Interviewer: The surface this nanobody covers is a mostly helical face, with adjoining loops, of RecF, a DNA replication and repair protein from Pseudoalteromonas atlantica.

The target sequence is: MKLDSVQIRNLRNLQHVTFKPSHGVNFILGINGSGKSSILEAIHYLGFGRSFRTSKHKNVIQNEQESFTVFCECLEDSTTQRLGLSRSINDTVSVSINGIKGNKVSDLVSLLPVQIFTPQSSDILLGAPKLRRKYIDWCLFHVEHSFLTCSNAYSRLLKHNNALCRKQQVGYANPQRVYWTDLLAQYGSELTEFRNAMMTRLIPLITSNLAQFLPEFCVEISYYRGWEKGLELNEALTKSADRDYKNGYISVGPHKADVRFKISGKPAQEVLSRGQLRMLVAALQLATTQCLMSYTQKTCIFLLDDVGAELDAAKREVFIDRLLESNTQLFVTAIEEHQLEFIDKYQNKKMFHVEHGQVREES

The starting nanobody is: EVQLVESGGGLVQPGRSLTLSCAASGFDFWEYDYTWYRQAPGKQRELVAFIGGDSTLLTDSVKGRFTISRDNAKNSIYLQMNSLRPEDTALYYCAAETFYWETGELSTDYWGQGTQVTVSS

How should I read the comparisons?

Designer: All the structures and outcomes here are predicted by a model, and none is measured. Each step is compared with the incumbent, the best design so far. Numbering is sequential along each chain and follows no antibody scheme.

Interviewer: What does Asp33→Leu do in the binder's CDR1?

Designer: It brings a large predicted loss. Asp33 hydrogen-bonds to the target's Asn152 and forms a salt bridge with its Arg156. Leucine can do neither, which may be why the mutant cannot be placed reliably on RecF.

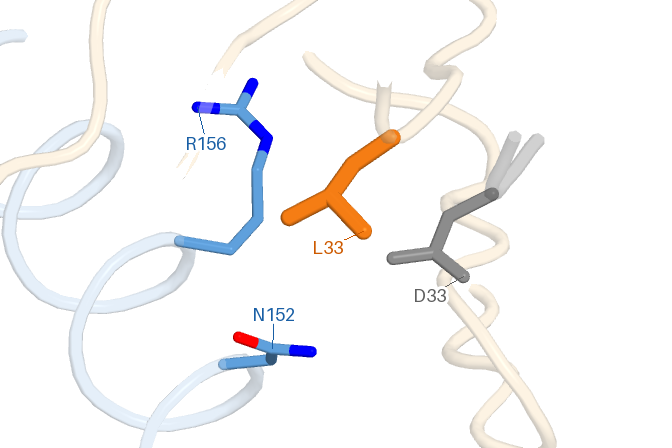
Asp33→Leu beside target Asn152 and Arg156, with the old side chain gray, the new one orange and target residues blue. Only one of the repeated predictions is pictured each time, with dashes for its possible hydrogen bonds; the discussion ignores those that don't recur across predictions.

Interviewer: And Phe99→Asn, in CDR3?

Designer: The modelled interface deteriorates sharply. Phe99 lies along a target helix, against Leu148, Ser151, Asn152 and Ser155. The mutant has no trustworthy pose, but a small polar amide is presumably a poor substitute for that broad ring.

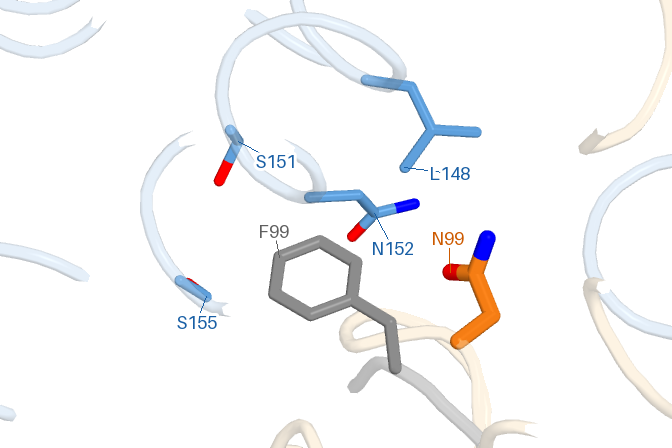
Phe99→Asn with target Leu148, Ser151, Asn152 and Ser155.

Interviewer: How does Asp33→Met fare?

Designer: It is computed to be strongly unfavorable, and the binder's placement becomes uncertain. Methionine is more flexible than leucine, yet it too lacks a carboxylate for the target's Asn152 and Arg156. Together, the two results suggest that this position needs polar chemistry.

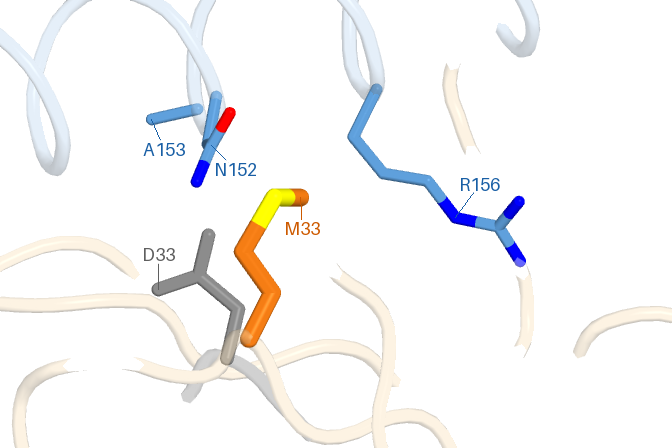
Asp33→Met, with the old binder overlaid on the new pose, near target Asn152, Ala153 and Arg156.

Interviewer: What about Leu106→Asp, in CDR3?

Designer: That is predicted to impair binding severely. Leu106 rests against the target's Arg156 and Lys159. An acid might seem a natural partner for them, but no dependable complex emerges. Both have long hydrocarbon stems beneath their charges, so the site may call for nonpolar contact.

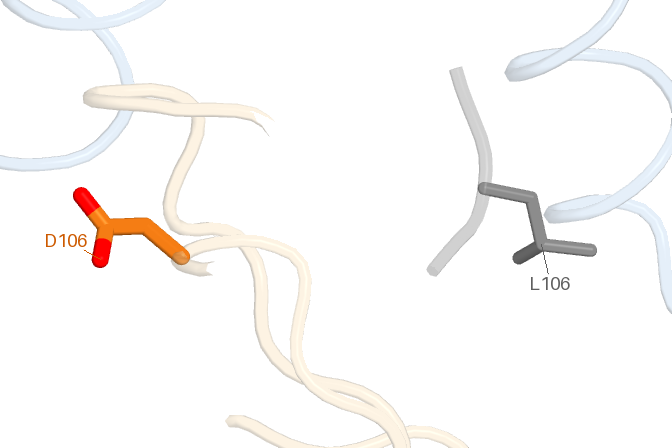
Leu106→Asp, with the old binder overlaid on the new pose and no target residue near enough to draw.

Interviewer: And Leu106→Ala?

Designer: A large predicted loss, again without a reliable pose. Alanine is nonpolar, but its methyl group is probably too small to replace leucine against the target's Arg156 and Lys159.

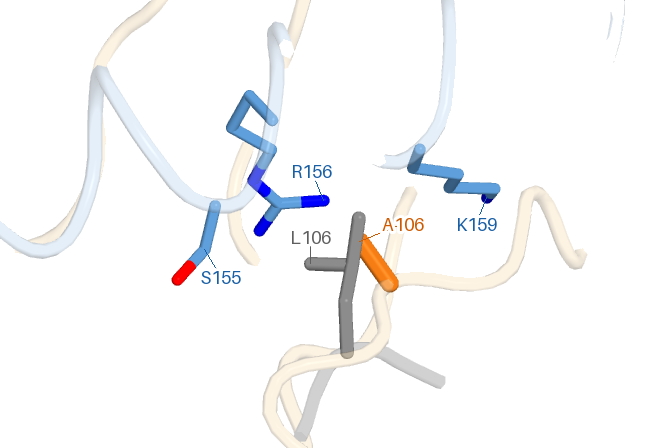
Leu106→Ala with target Ser155, Arg156 and Lys159.

Interviewer: What happens with Leu106→Val?

Designer: The modelled interface improves, and this variant becomes the incumbent. Valine keeps the contacts with the target's Arg156 and Lys159 and adds Ser155, while its backbone hydrogen-bonds to Lys159. A compact, branched side chain may let the loop settle closer while still covering the helix.

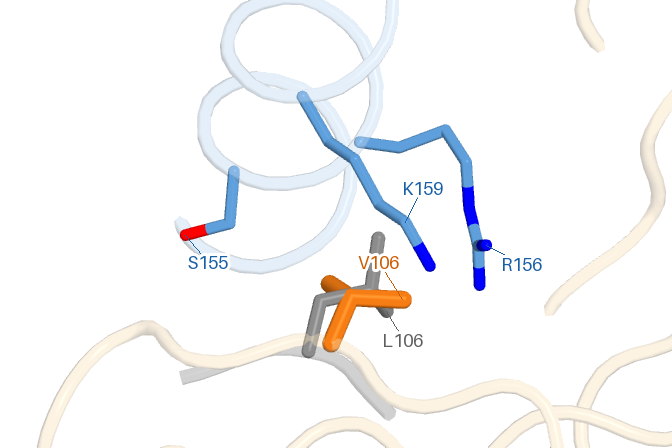
Leu106→Val with target Ser155, Arg156 and Lys159.

Interviewer: With Val106 carried forward, what does Phe99→Leu do?

Designer: It is computed to be highly unfavorable. The ring that covers the target helix from Leu148 to Ser155 is gone, and no convincing arrangement remains. Since both leucine and asparagine fall short, I infer that the ring's size and flatness matter beyond simple hydrophobicity.

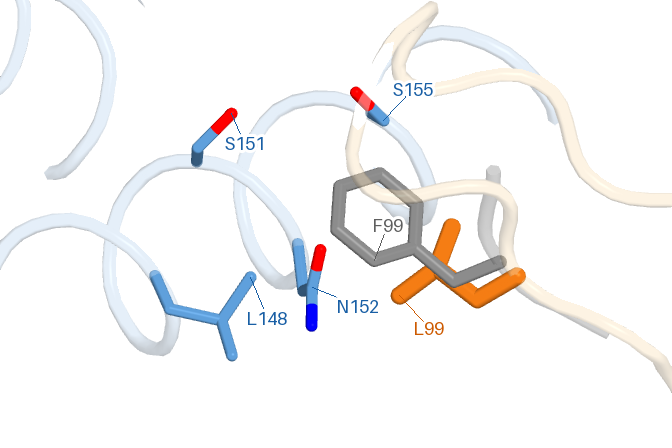
Phe99→Leu with target Leu148, Ser151, Asn152 and Ser155.

Interviewer: How about Val106→Tyr?

Designer: This step gives a large predicted loss. The binder adopts a different pose, in which residue 106 leaves the target's Ser155, Arg156 and Lys159 to hydrogen-bond with Arg50 and touch Ser55. Tyrosine is plausibly too bulky for the space valine occupies.

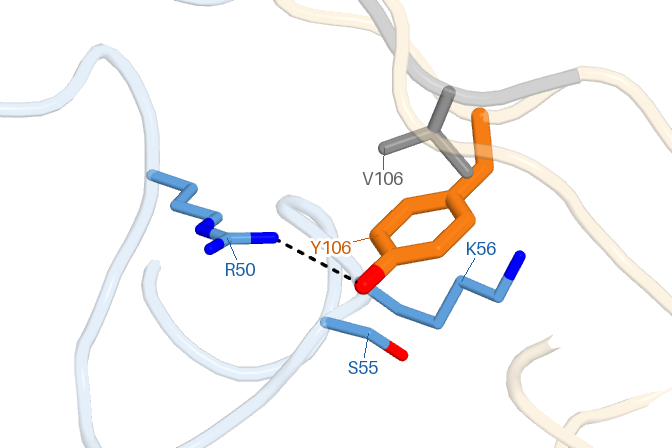
Val106→Tyr, with the old binder overlaid on the new pose, near target Arg50, Ser55 and Lys56.

Interviewer: What comes of Asp28→Thr, in CDR1?

Designer: A large predicted gain, so Thr28 joins Val106 in the incumbent. Aspartate only grazes the target's Val93 and Ser94, whereas threonine hydrogen-bonds to the backbone of Val93, in a strand. Its small, neutral side chain may fit there more comfortably. Elsewhere, binder Trp30 gains contact with target Lys104, and binder Glu97 forms a salt bridge with target Lys159, while binder Asp33 loses one with Lys104.

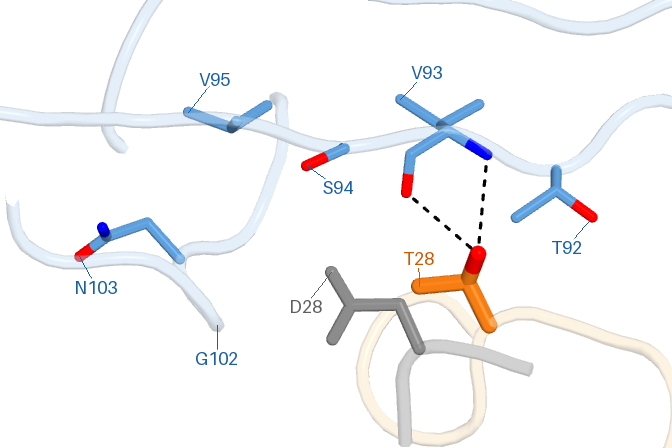
Asp28→Thr with target Thr92, Val93, Ser94, Val95, Gly102 and Asn103.

Interviewer: And Thr28→Phe together with Leu57→Tyr, in CDR2?

Designer: The modelled interface deteriorates greatly. Phe28 lies against the target's Thr92, Val93 and Ser94 but gives up the hydrogen bond. Tyr57 keeps leucine's contact with target Leu157 and adds Trp180. Other contacts shift too, with binder Glu31 losing its packing against target Val105. The lost hydrogen bond may matter, but neither mutation can be blamed alone.

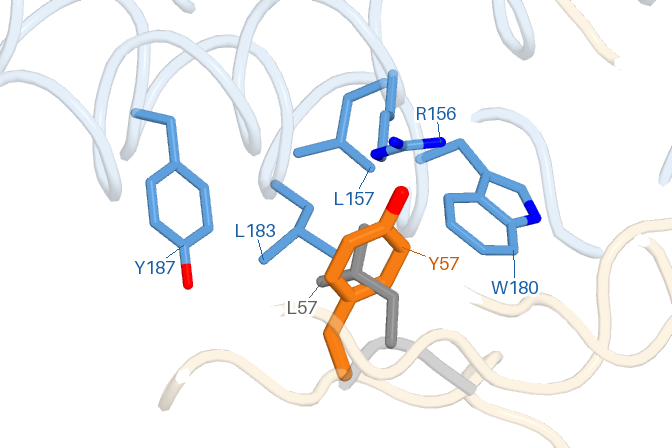
Leu57→Tyr with target Arg156, Leu157, Trp180, Leu183 and Tyr187.

Interviewer: What about Trp30→Leu in CDR1 with Thr59→Ala in CDR2?

Designer: The pair is predicted to improve binding, and both enter the incumbent. Leu30 nestles against the target loop of Gly102, Asn103 and Lys104, without tryptophan's hydrogen bonds to that backbone. Ala59 stays against target Trp180 but loses threonine's hydrogen bond to Gln176, which gains one from the backbone of binder Ser61. Binder Glu31 also reaches target Val93, while the salt bridge from binder Glu97 to target Lys159 disappears. These trades do not clearly explain the gain, and the credit cannot be divided.

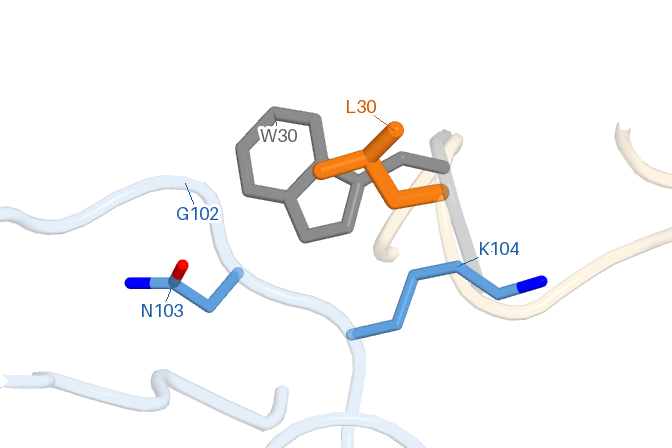
Trp30→Leu with target Gly102, Asn103 and Lys104.

Interviewer: How do Phe50→Gln in CDR2 and Glu105→Arg in CDR3 fare together?

Designer: They are computed to be very unfavorable. In the incumbent, Phe50 leans on the target's Arg156, and Glu105 forms a salt bridge with its Lys130. The mutant cannot be positioned with confidence. Removing the ring, reversing the charge or both could be responsible.

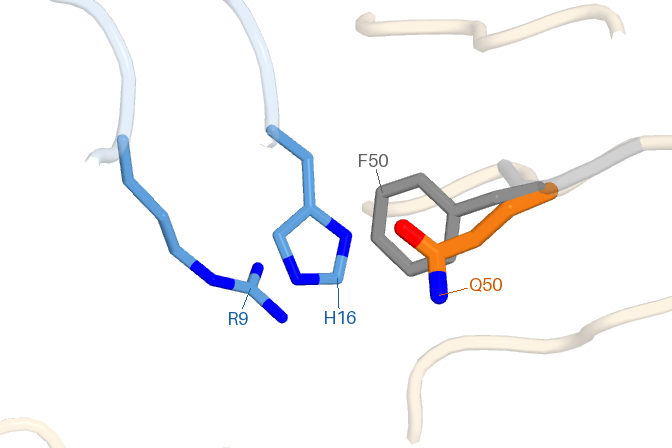
Phe50→Gln, with the old binder overlaid on the new pose, near target Arg9 and His16.

Interviewer: And Tyr100→Gln, in CDR3?

Designer: Predicted binding is essentially unchanged, so the incumbent keeps Tyr100. Neither side chain engages the target consistently, which may explain the tolerance. Elsewhere, changes seem to offset one another: for example, binder Thr35 gains a hydrogen bond to target Arg156, while binder Phe99 and Trp101 lose touch with target Leu148.

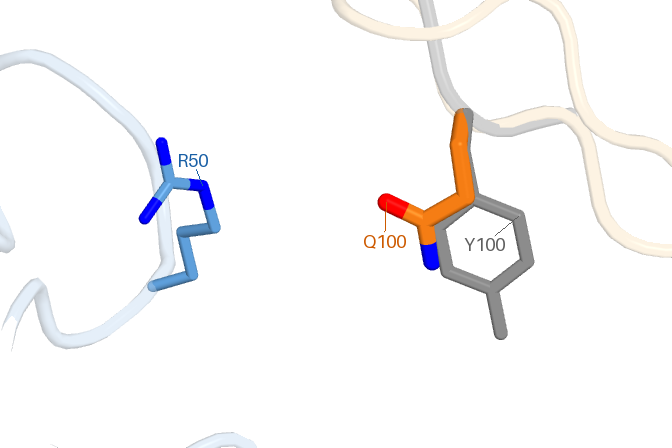
Tyr100→Gln with target Arg50.

Interviewer: What does Leu30→Trp with Leu57→Arg do?

Designer: It produces a large predicted loss, with no credible pose. In the incumbent, Leu30 meets the target loop around Asn103, and Leu57 touches target Leu157. Earlier incumbents accommodate Trp30, so I suspect the charge placed beside a hydrophobic residue, though this step does not isolate it.

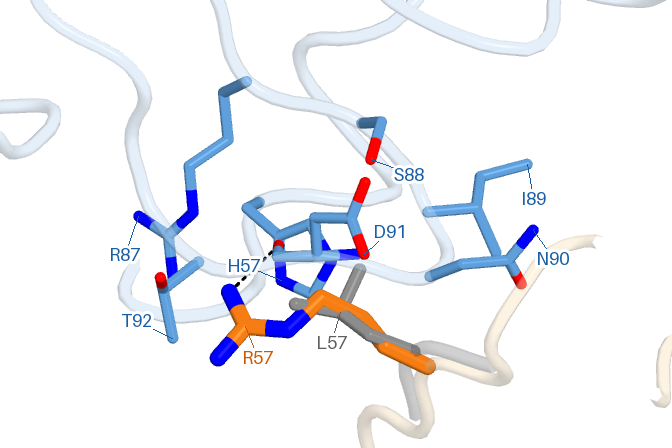
Leu57→Arg, with the old binder overlaid on the new pose, near target His57 and Arg87 through Thr92.

Interviewer: Which design ranks highest overall?

Designer: The one carrying Asp28→Thr, Trp30→Leu, Thr59→Ala and Leu106→Val. It shows a large predicted gain over the start, and its interface is confidently modelled.

Its sequence is: EVQLVESGGGLVQPGRSLTLSCAASGFTFLEYDYTWYRQAPGKQRELVAFIGGDSTLLADSVKGRFTISRDNAKNSIYLQMNSLRPEDTALYYCAAETFYWETGEVSTDYWGQGTQVTVSS

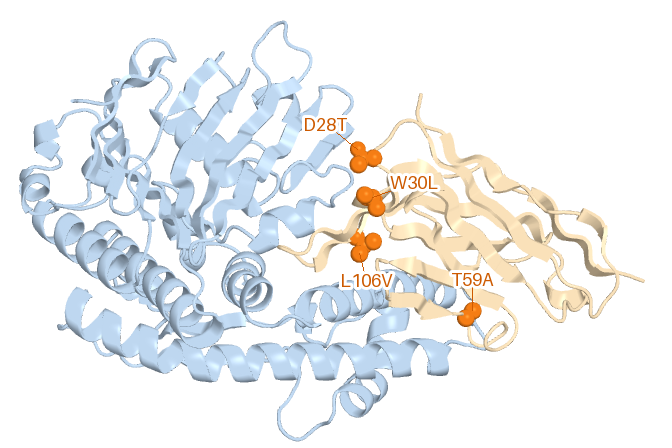
The whole final complex, with the target pale blue, the binder pale orange and side chains that differ from the start as orange spheres.

Interviewer: So what does this target want from a binder?

Designer: Along the target helix that runs through Leu148 and Lys159, the predictions favor aspartate at binder position 33, an aromatic ring at 99 and a compact, branched hydrophobic residue at 106. At 28 they favor threonine, hydrogen-bonded to the target strand. Leu30 and Ala59 are favored as a pair, while position 100 tolerates glutamine.

Binder Trp101 against target Trp138 and Phe141, and binder Glu97 paired with target Arg156, also appear to carry the interface, although no mutation tests them.

The predictions argue against hydrophobic replacements at 33, smaller nonaromatic residues at 99, and tiny, acidic or bulky ones at 106. On the weaker evidence of paired mutations, they also favor avoiding a large ring at 28 and keeping phenylalanine at 50, leucine at 57 and a negative charge at 105.